Interviewer: The starting design is a minibinder against PSF2, a subunit of the GINS DNA replication complex.

The target sequence is MDAAEVEFLAEKELVTIIPNFSLDKIYLIGGDLGPFNPGLPVQVPLWLAINLKQRQKCRLLPPEWMDVEKLEKIRDHERMEETFTPMPSPYYMELTKLLLNHASDNIPKADEIRTLIKDVWDTRIAKLRVSADSFVRQQEAHAKLDNLTLMEINTSGAFLTQALNHMYKLRTNLQPSESAQSQDF

The starting binder is SNNGGTPAERRELGRLKQELLPLLLRKLEELVIAYKAVKRSAEPDEARLRELDAKLDQIIHMMIEEVPAFEAYGVEAQRRMQEEGIAELRQ

The two are predicted to dock like this:
């Protein structure tokens, strides 16, 4: 599954907005949307939230997990454990990128949130590199992939291939360096 | 004025809204998907992006401003607006 497919799935996630307009409930086969009342929160798909925000029809409320204290706890737990921490959303990176790109004015401490999410991501990718490297050296070291997100798996496919190529070159007595792809904010 | 205030007229207005809003929302999602596909391309066509953005503006304007005003316009005017919205969706 490529990054575009992961983003498509992420944009179906529900987020809370505060609209500045009124609109009656829309009855859909897959579930209802609305009603919209000025100043009252309502849940909508992220793709709709972004497009309404871009046109100044709402403000976005960040997910409860996009909080400095909660993210610091996640980061600290991620740094202490060899396994992967259960993330508050399978799309935490995609949601953060989209919300910071389109609604940063609605996110308290947006710069700290950006840094914390990047730290969590970098820590998780580093753990994956260690697991992949152990697999190559130990032949049957099984990577524990529980709680990895779809985007982390997608990004690591290219990284895992690069790691295997570098370790293959080690057989020829070269000074291999593991290279990795990381996402920047 | 009480034009559009009969129980039968209010039921017809409710029906028109319920038929049109899901269609507009579907069209809106289709336009968002199209916009993102152009945006992701190696060399995004800026004219196409502006065209899609204008259509997104139009659909959102219809959903937020025109459809909620149906009761103010009466049944026949709202029927015409629905017909125009359906024609837009078929493009």
């Amino acid at each position: 599954m490529d990054a575009a497919e992961v983003e498509f799935l992420a944009e179906k996630e529900l987020v809370t907005i505060i609209p500045n307009f009124s609109l009656d409930k829309i009855y859909l086969i897959g579930g209802d949307l609305g009603p919209f009342n000025p100043g009252l929160p309502v849940q909508v798909p992220l793709w709709l939230a972004i497009n309404l925000k871009q046109r100044q029809k709402c403000r976005l409320l960040p997910p409860e997990w996009m909080d400095v204290e909660k993210l610091e706890k996640i980061r600290d737990h991620e740094r202490m454990e060899e396994t992967f921490t259960p993330m508050p959303s399978p799309y935490y990176m995609e949601l953060t990128k989209l919300l910071l790109n389109h609604a940063s004015d609605n996110i308290p401490k947006a710069d700290e949130i950006r840094t914390l999410i990047k730290d969590v991501w970098d820590t998780r990718i580093a753990k994956l590199r260690v697991s992949a490297d152990s697999f190559v050296r130990q032949q049957e070291a099984h990577a524990k992939l529980d709680n990895l997100t779809l985007m982390e798996i997608n990004t690591s496919g290219a990284f895992l291939t690069q790691a295997l190529n570098h370790m293959y070159k080690l057989r020829t007595n070269l000074q291999p360096s593991e290279s990795a792809q990381s996402q920047d904010f | 004025s009480n034009n559009g205030g009969t129980p039968a007229e209010r039921r017809e207005l409710g029906r028109l809204k319920q038929e049109l809003l899901p269609l507009l929302l579907r069209k809106l999602e289709e336009l968002v998907i199209a916009y993102k596909a152009v945006k992701r391309s190696a060399e995004p066509d800026e004219a196409r992006l502006r065209e899609l953005d204008a259509k997104l503006d139009q659909i959102i304007h219809m959903m937020i401003e025109e459809v909620p005003a149906f009761e103010a316009y009466g049944v026949e005017a709202q029927r015409r607006m629905q017909e125009e919205g359906i024609a837009e969706l078929r493009q």

How does it sit?

Designer: The structures and binding outcomes here are all computed, not measured. The binder presents two helices. Along the first, its Gln18, Leu21 and Pro22 lie against a target loop running through Leu23, Ile26 and Tyr27. Binder Leu25, Leu28, Glu29 and Val32 gather around target Trp47, and binder Lys36 pairs with target Glu7 and Glu11. On the second helix, Asp53 and Asp57 form salt bridges with target Arg55, and Glu65 forms one with target Lys57. This design is our first incumbent, the best so far.

Interviewer: Does P68A make it bind the target better?

Designer: No, it is predicted to bind far worse. Binder Pro68, in the second helix, only grazes target Ser22 and Leu23, yet the alanine mutant has no reliable placement on the target. Such light contacts don't explain the loss.

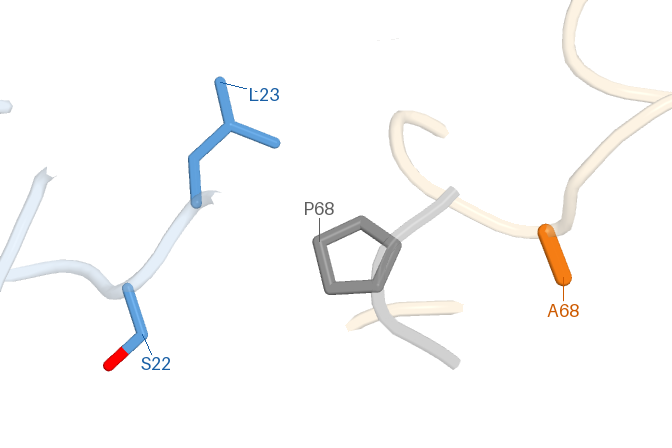
P68A laid onto the incumbent's pose, with the old side chain in gray, the new one in orange and target Ser22 and Leu23 in blue. These views use one predicted model apiece and draw its polar contacts as dashes; only those that persist from model to model count as bonds in the text.

Interviewer: Following D53F, how does the binder compare with the incumbent?

Designer: Its computed binding is much weaker. Binder Asp53 pairs with target Arg55, and with phenylalanine there, no convincing complex emerges. A neutral ring cannot replace that salt bridge, which may be the cause.

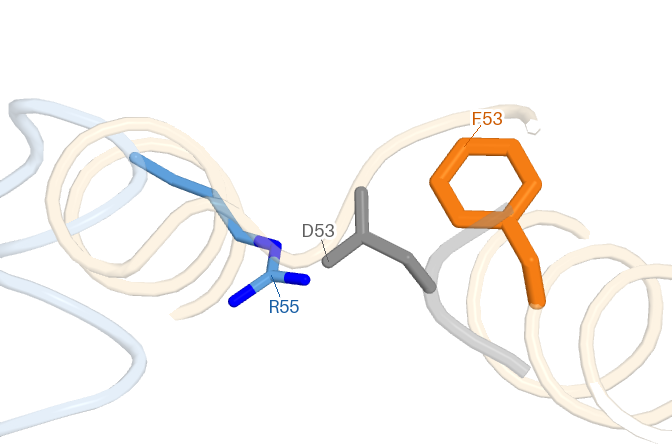
D53F laid onto the incumbent's pose beside target Arg55.

Interviewer: Are L21I and V32L together tolerated without loss of affinity?

Designer: No, predicted affinity falls sharply. In the first helix, Leu21 rests against target Leu23 and Ile26, and Val32 against target Trp47. The mutant's position is uncertain. Both substitutions stay hydrophobic, so shape may be the trouble, but neither can be blamed alone.

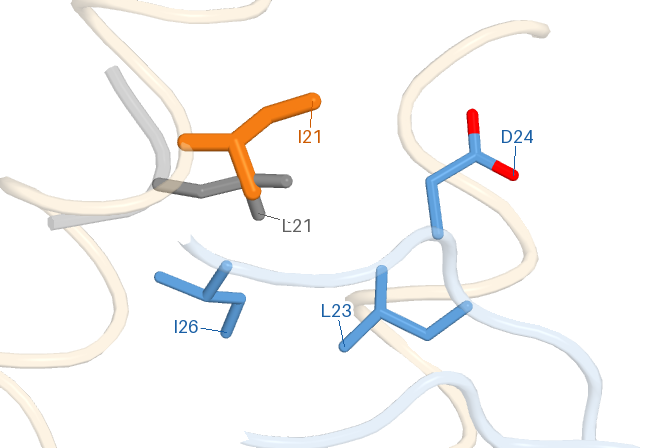
L21I laid onto the incumbent's pose near target Leu23, Asp24 and Ile26.

Interviewer: Assuming the P68I mutant were built, would it beat the incumbent?

Designer: Probably not; it is predicted to fall far short. Proline's faint contact with target Ser22 and Leu23 gives way to an unsettled complex. Since alanine and the larger isoleucine both do poorly, I suspect proline's constrained backbone helps shape the binder.

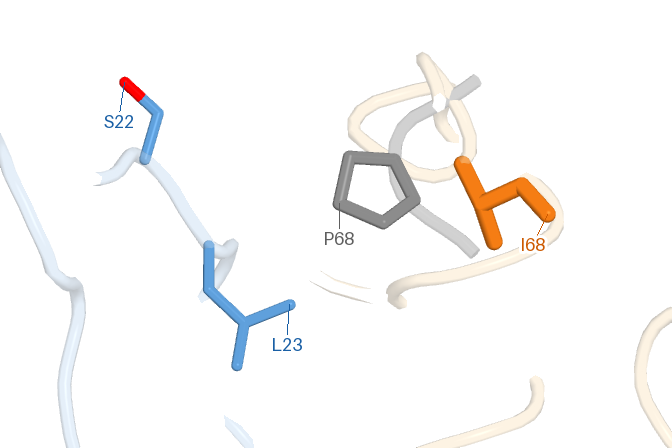
P68I laid onto the incumbent's pose near target Ser22 and Leu23.

Interviewer: What would you expect if R40E were applied?

Designer: Expect much weaker binding. Arg40, late in the binder's first helix, leans on target Ala4, and the mutant finds no dependable fit. Target Glu7 and Glu11 make that neighborhood acidic, so reversing the charge plausibly brings repulsion.

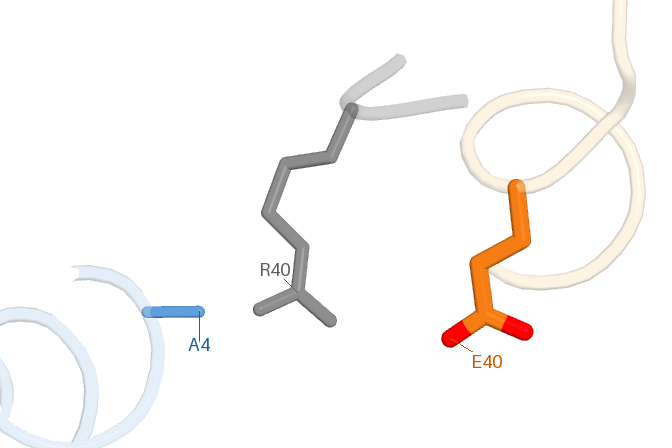
R40E laid onto the incumbent's pose beside target Ala4.

Interviewer: If the Q18F mutant were made, would it lose grip?

Designer: Yes, its modelled grip loosens greatly. Gln18, in the first helix, lies against target Tyr27. Phenylalanine could in principle stack there, but no trustworthy arrangement appears. The site may need glutamine's flexibility or its polar amide.

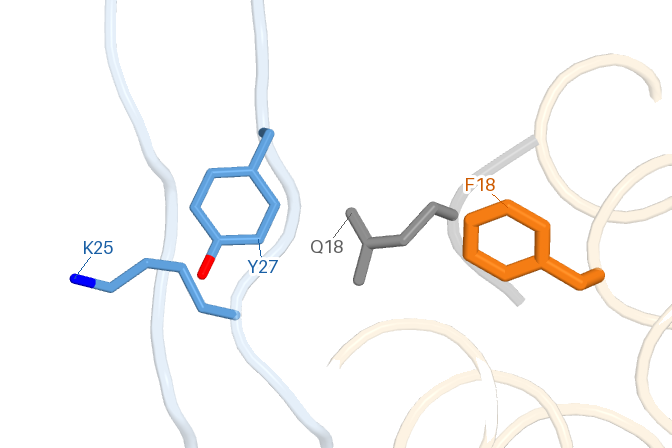
Q18F laid onto the incumbent's pose near target Lys25 and Tyr27.

Interviewer: Does I33M improve binding?

Designer: No, predicted binding is far worse. Ile33, in the first helix, meets target Phe8, whereas the mutant's docking is unclear. Methionine is also nonpolar but more flexible, so perhaps a compact, branched side chain fits that ring better.

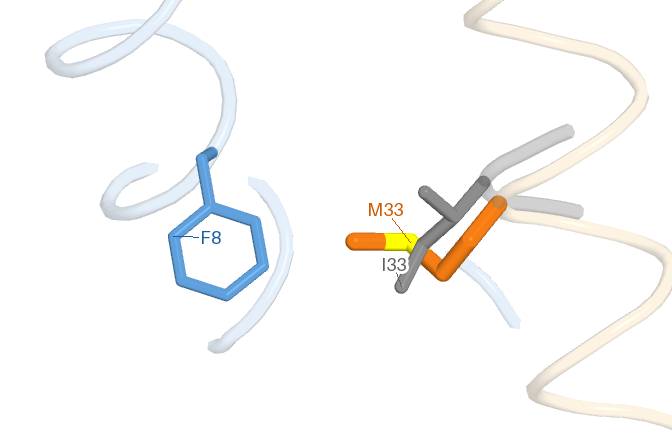
I33M beside target Phe8.

Interviewer: With D53W and I64Y, how does the binder compare?

Designer: It is computed to bind far worse than the incumbent. These second-helix substitutions remove the Asp53 salt bridge to target Arg55 and enlarge Ile64, which nestles against target Phe21 and Lys57. The new contacts cannot be assigned. Lost charge, crowding or both could be responsible.

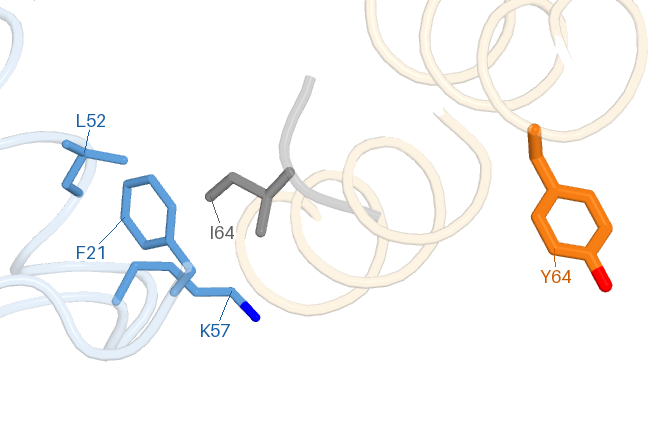
I64Y laid onto the incumbent's pose near target Phe21, Leu52 and Lys57.

Interviewer: Is D53Y with D57E tolerated?

Designer: No, the predicted loss of affinity is large. Both binder aspartates engage target Arg55, and the mutant lacks a credible binding mode. Glutamate keeps the charge but lengthens the reach, and its own effect is unknown. Every aromatic replacement of Asp53 so far accompanies a loss, suggesting that the acid matters.

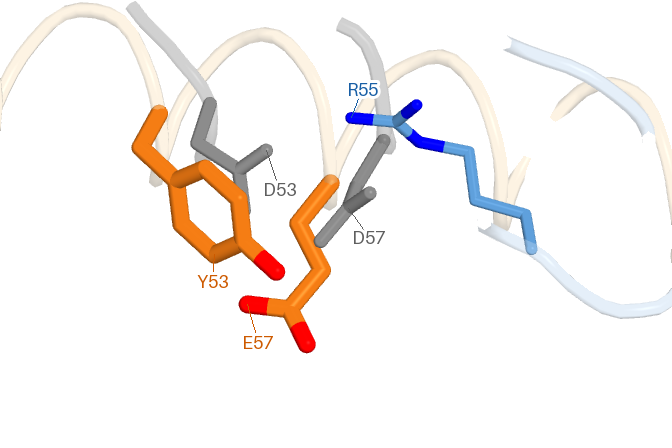
D53Y and D57E laid onto the incumbent's pose beside target Arg55.

Interviewer: Would an E29I mutant beat the incumbent?

Designer: Probably not; the prediction puts it far behind. Glu29, in the first helix, lies against target Trp47, and with isoleucine the binder has no clear seat. Touching an aromatic ring need not call for a hydrophobic residue: glutamate's length or charge may be useful here.

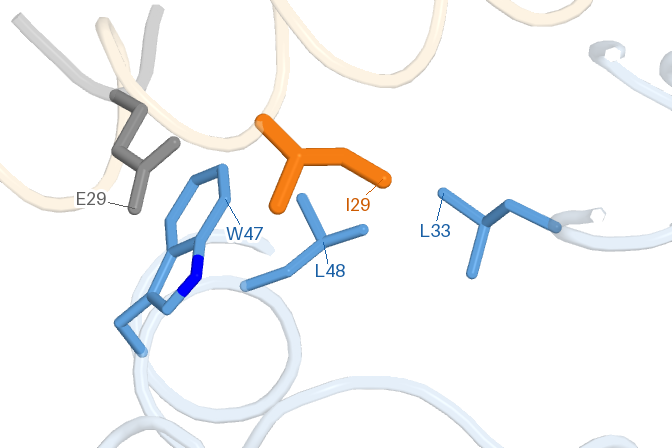
E29I laid onto the incumbent's pose near target Leu33, Trp47 and Leu48.

Interviewer: What would you expect from L56M?

Designer: Expect much stronger binding, and this mutant becomes the incumbent. At position 56 in the second helix, leucine and methionine alike only brush target Asn51 and Arg55, while binder Ile60 loses its contact with Asn51. The contacts don't account for the gain, though flexible methionine might let the helices settle better.

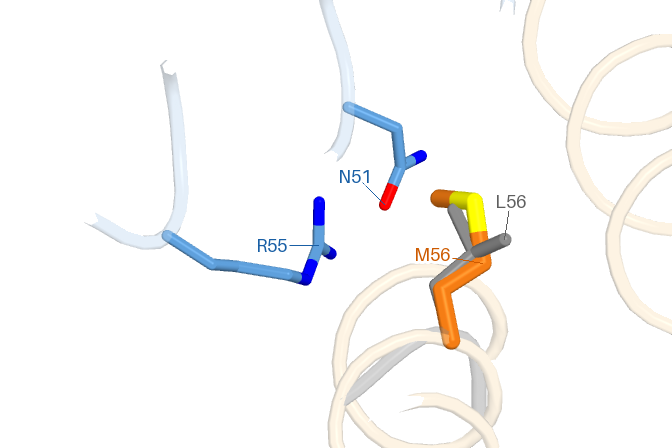
L56M near target Asn51 and Arg55.

Interviewer: With L56M carried forward, would adding K17Y cost any grip?

Designer: Yes, the predicted grip is far looser. Lys17, in the first helix, has no consistent target partner in the incumbent, and tyrosine only skims target Asp24. Removing a positive charge near that acid could hurt, but the contacts leave the reason open.

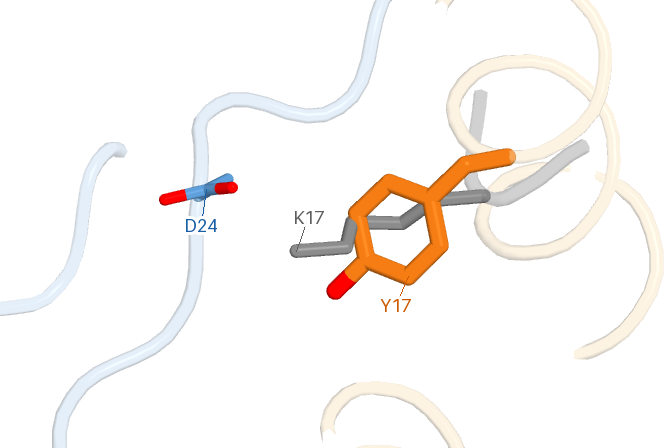
K17Y beside target Asp24.

Interviewer: Does I60E make it bind better?

Designer: No, computed binding drops steeply. In the incumbent's second helix, Ile60 presses against target Leu52 and Arg55, while the mutant cannot be placed with confidence. Despite the nearby arginine, burying a charge beside leucine is probably costly.

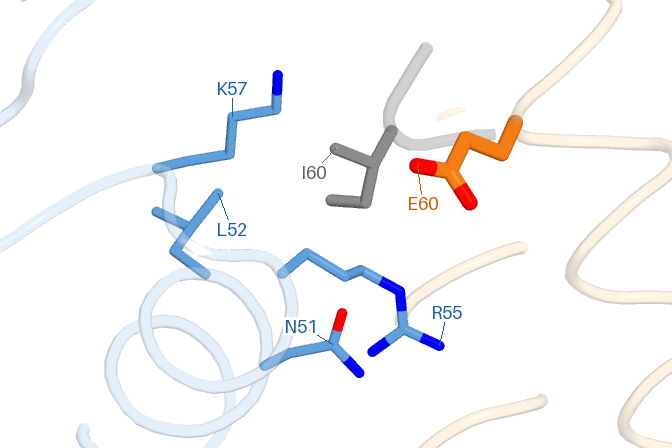
I60E laid onto the incumbent's pose near target Asn51, Leu52, Arg55 and Lys57.

Interviewer: Following P22R, how does binding compare?

Designer: It is predicted to be better, so P22R joins L56M in the incumbent. Pro22, in the first helix, touches target Ile26 and Leu28. Arginine keeps the Leu28 contact and hydrogen-bonds to the backbone of target Tyr27, as binder Gln18 now does too. Proline cannot donate a hydrogen bond, so the gain may come from satisfying the loop's exposed backbone.

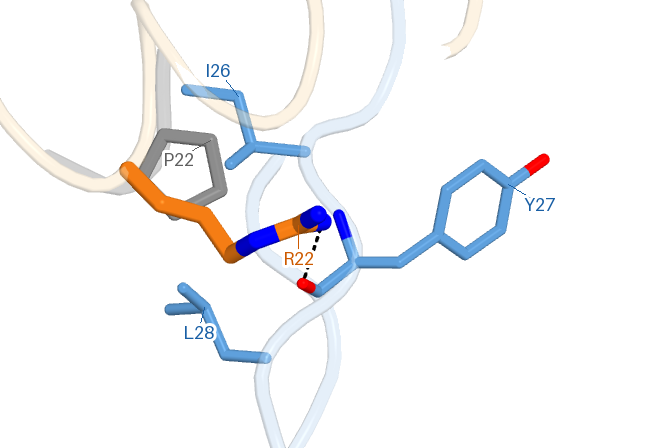
P22R near target Ile26, Tyr27 and Leu28.

Interviewer: Are R26Q and V32W together tolerated?

Designer: Yes, predicted affinity even improves, and both are carried forward. In the first helix, position 26 makes no lasting target contact as either residue. Val32 touches target Trp47, whereas Trp32 reaches target Ile50 and Asn51 and hydrogen-bonds to Glu11. Elsewhere, binder Leu25 trades target Trp47 for Ile26, binder Ile60 trades target Leu52 for Asn51, and binder Asp57 adds packing against target Arg55. Tryptophan's broad ring and NH seem suited to this partly polar patch, but no mutant separates the two substitutions.

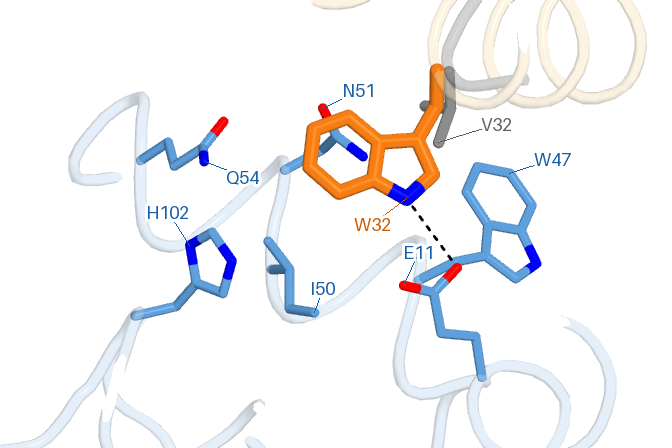
V32W among target Glu11, Trp47, Ile50, Asn51, Gln54 and His102.

Interviewer: Would an L21F mutant beat that incumbent?

Designer: Probably not; they are predicted to be about even, so leucine stays. Binder Leu21 contacts target Ile26, and phenylalanine adds target Leu23, while binder Lys36 loses its salt bridge to target Glu7. The two effects may cancel.

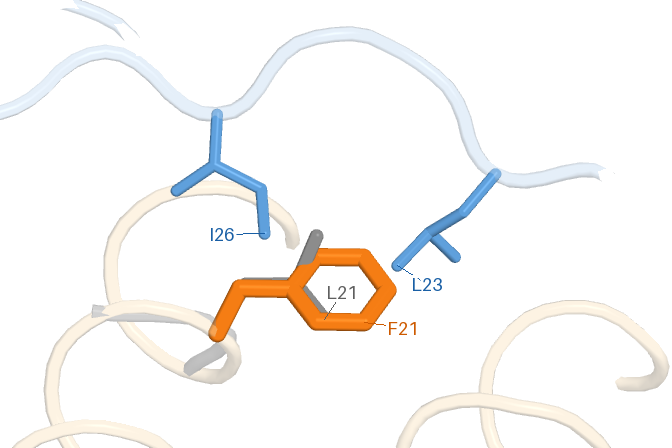
L21F near target Leu23 and Ile26.

Interviewer: Which design is best overall?

Designer: The one carrying P22R, R26Q, V32W and L56M, which is predicted to bind far better than the start, with a confidently modelled interface.

Its sequence is SNNGGTPAERRELGRLKQELLRLLLQKLEELWIAYKAVKRSAEPDEARLRELDAKMDQIIHMMIEEVPAFEAYGVEAQRRMQEEGIAELRQ

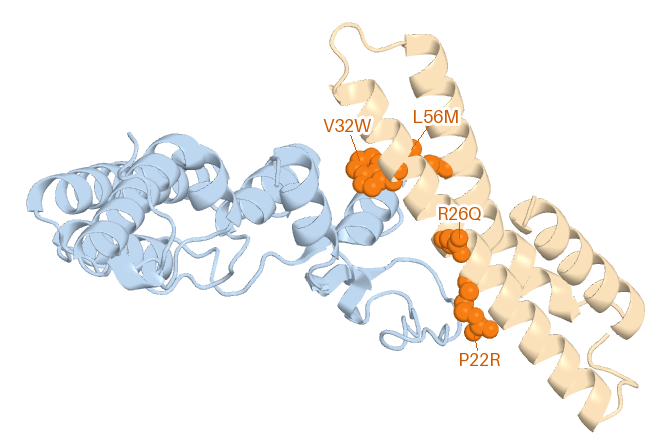
The final complex, with the target in pale blue, the binder in pale orange and the side chains that differ from the start as orange spheres.

Interviewer: What does this target want from a binder?

Designer: The predictions favor a nonpolar center with matched polar edges. Binder Leu21, Leu25, Leu28, Ile33, Ile60 and Ile64 supply hydrophobic packing, joined by a large, hydrogen-bonding Trp32, whose benefit is seen only alongside Gln26. Donors at binder positions 18 and 22 hold the target loop's backbone around Tyr27.

Around that center, the charges are complementary. Binder Asp53 and Asp57 face target Arg55, and binder Glu29 pairs with target Lys12 while resting on Trp47. Binder Lys36 and Arg40 meet the target's acidic patch at Glu7 and Glu11, and binder Lys17 reaches target Asp24 in the final model. Binder Met56 and Pro68 are also favored, despite little contact.

The predictions argue against aromatics at binder positions 17, 18 and 53, glutamate at 40 or 60, isoleucine at 29 and methionine at 33. Phenylalanine at 21 is tolerated but brings no expected gain.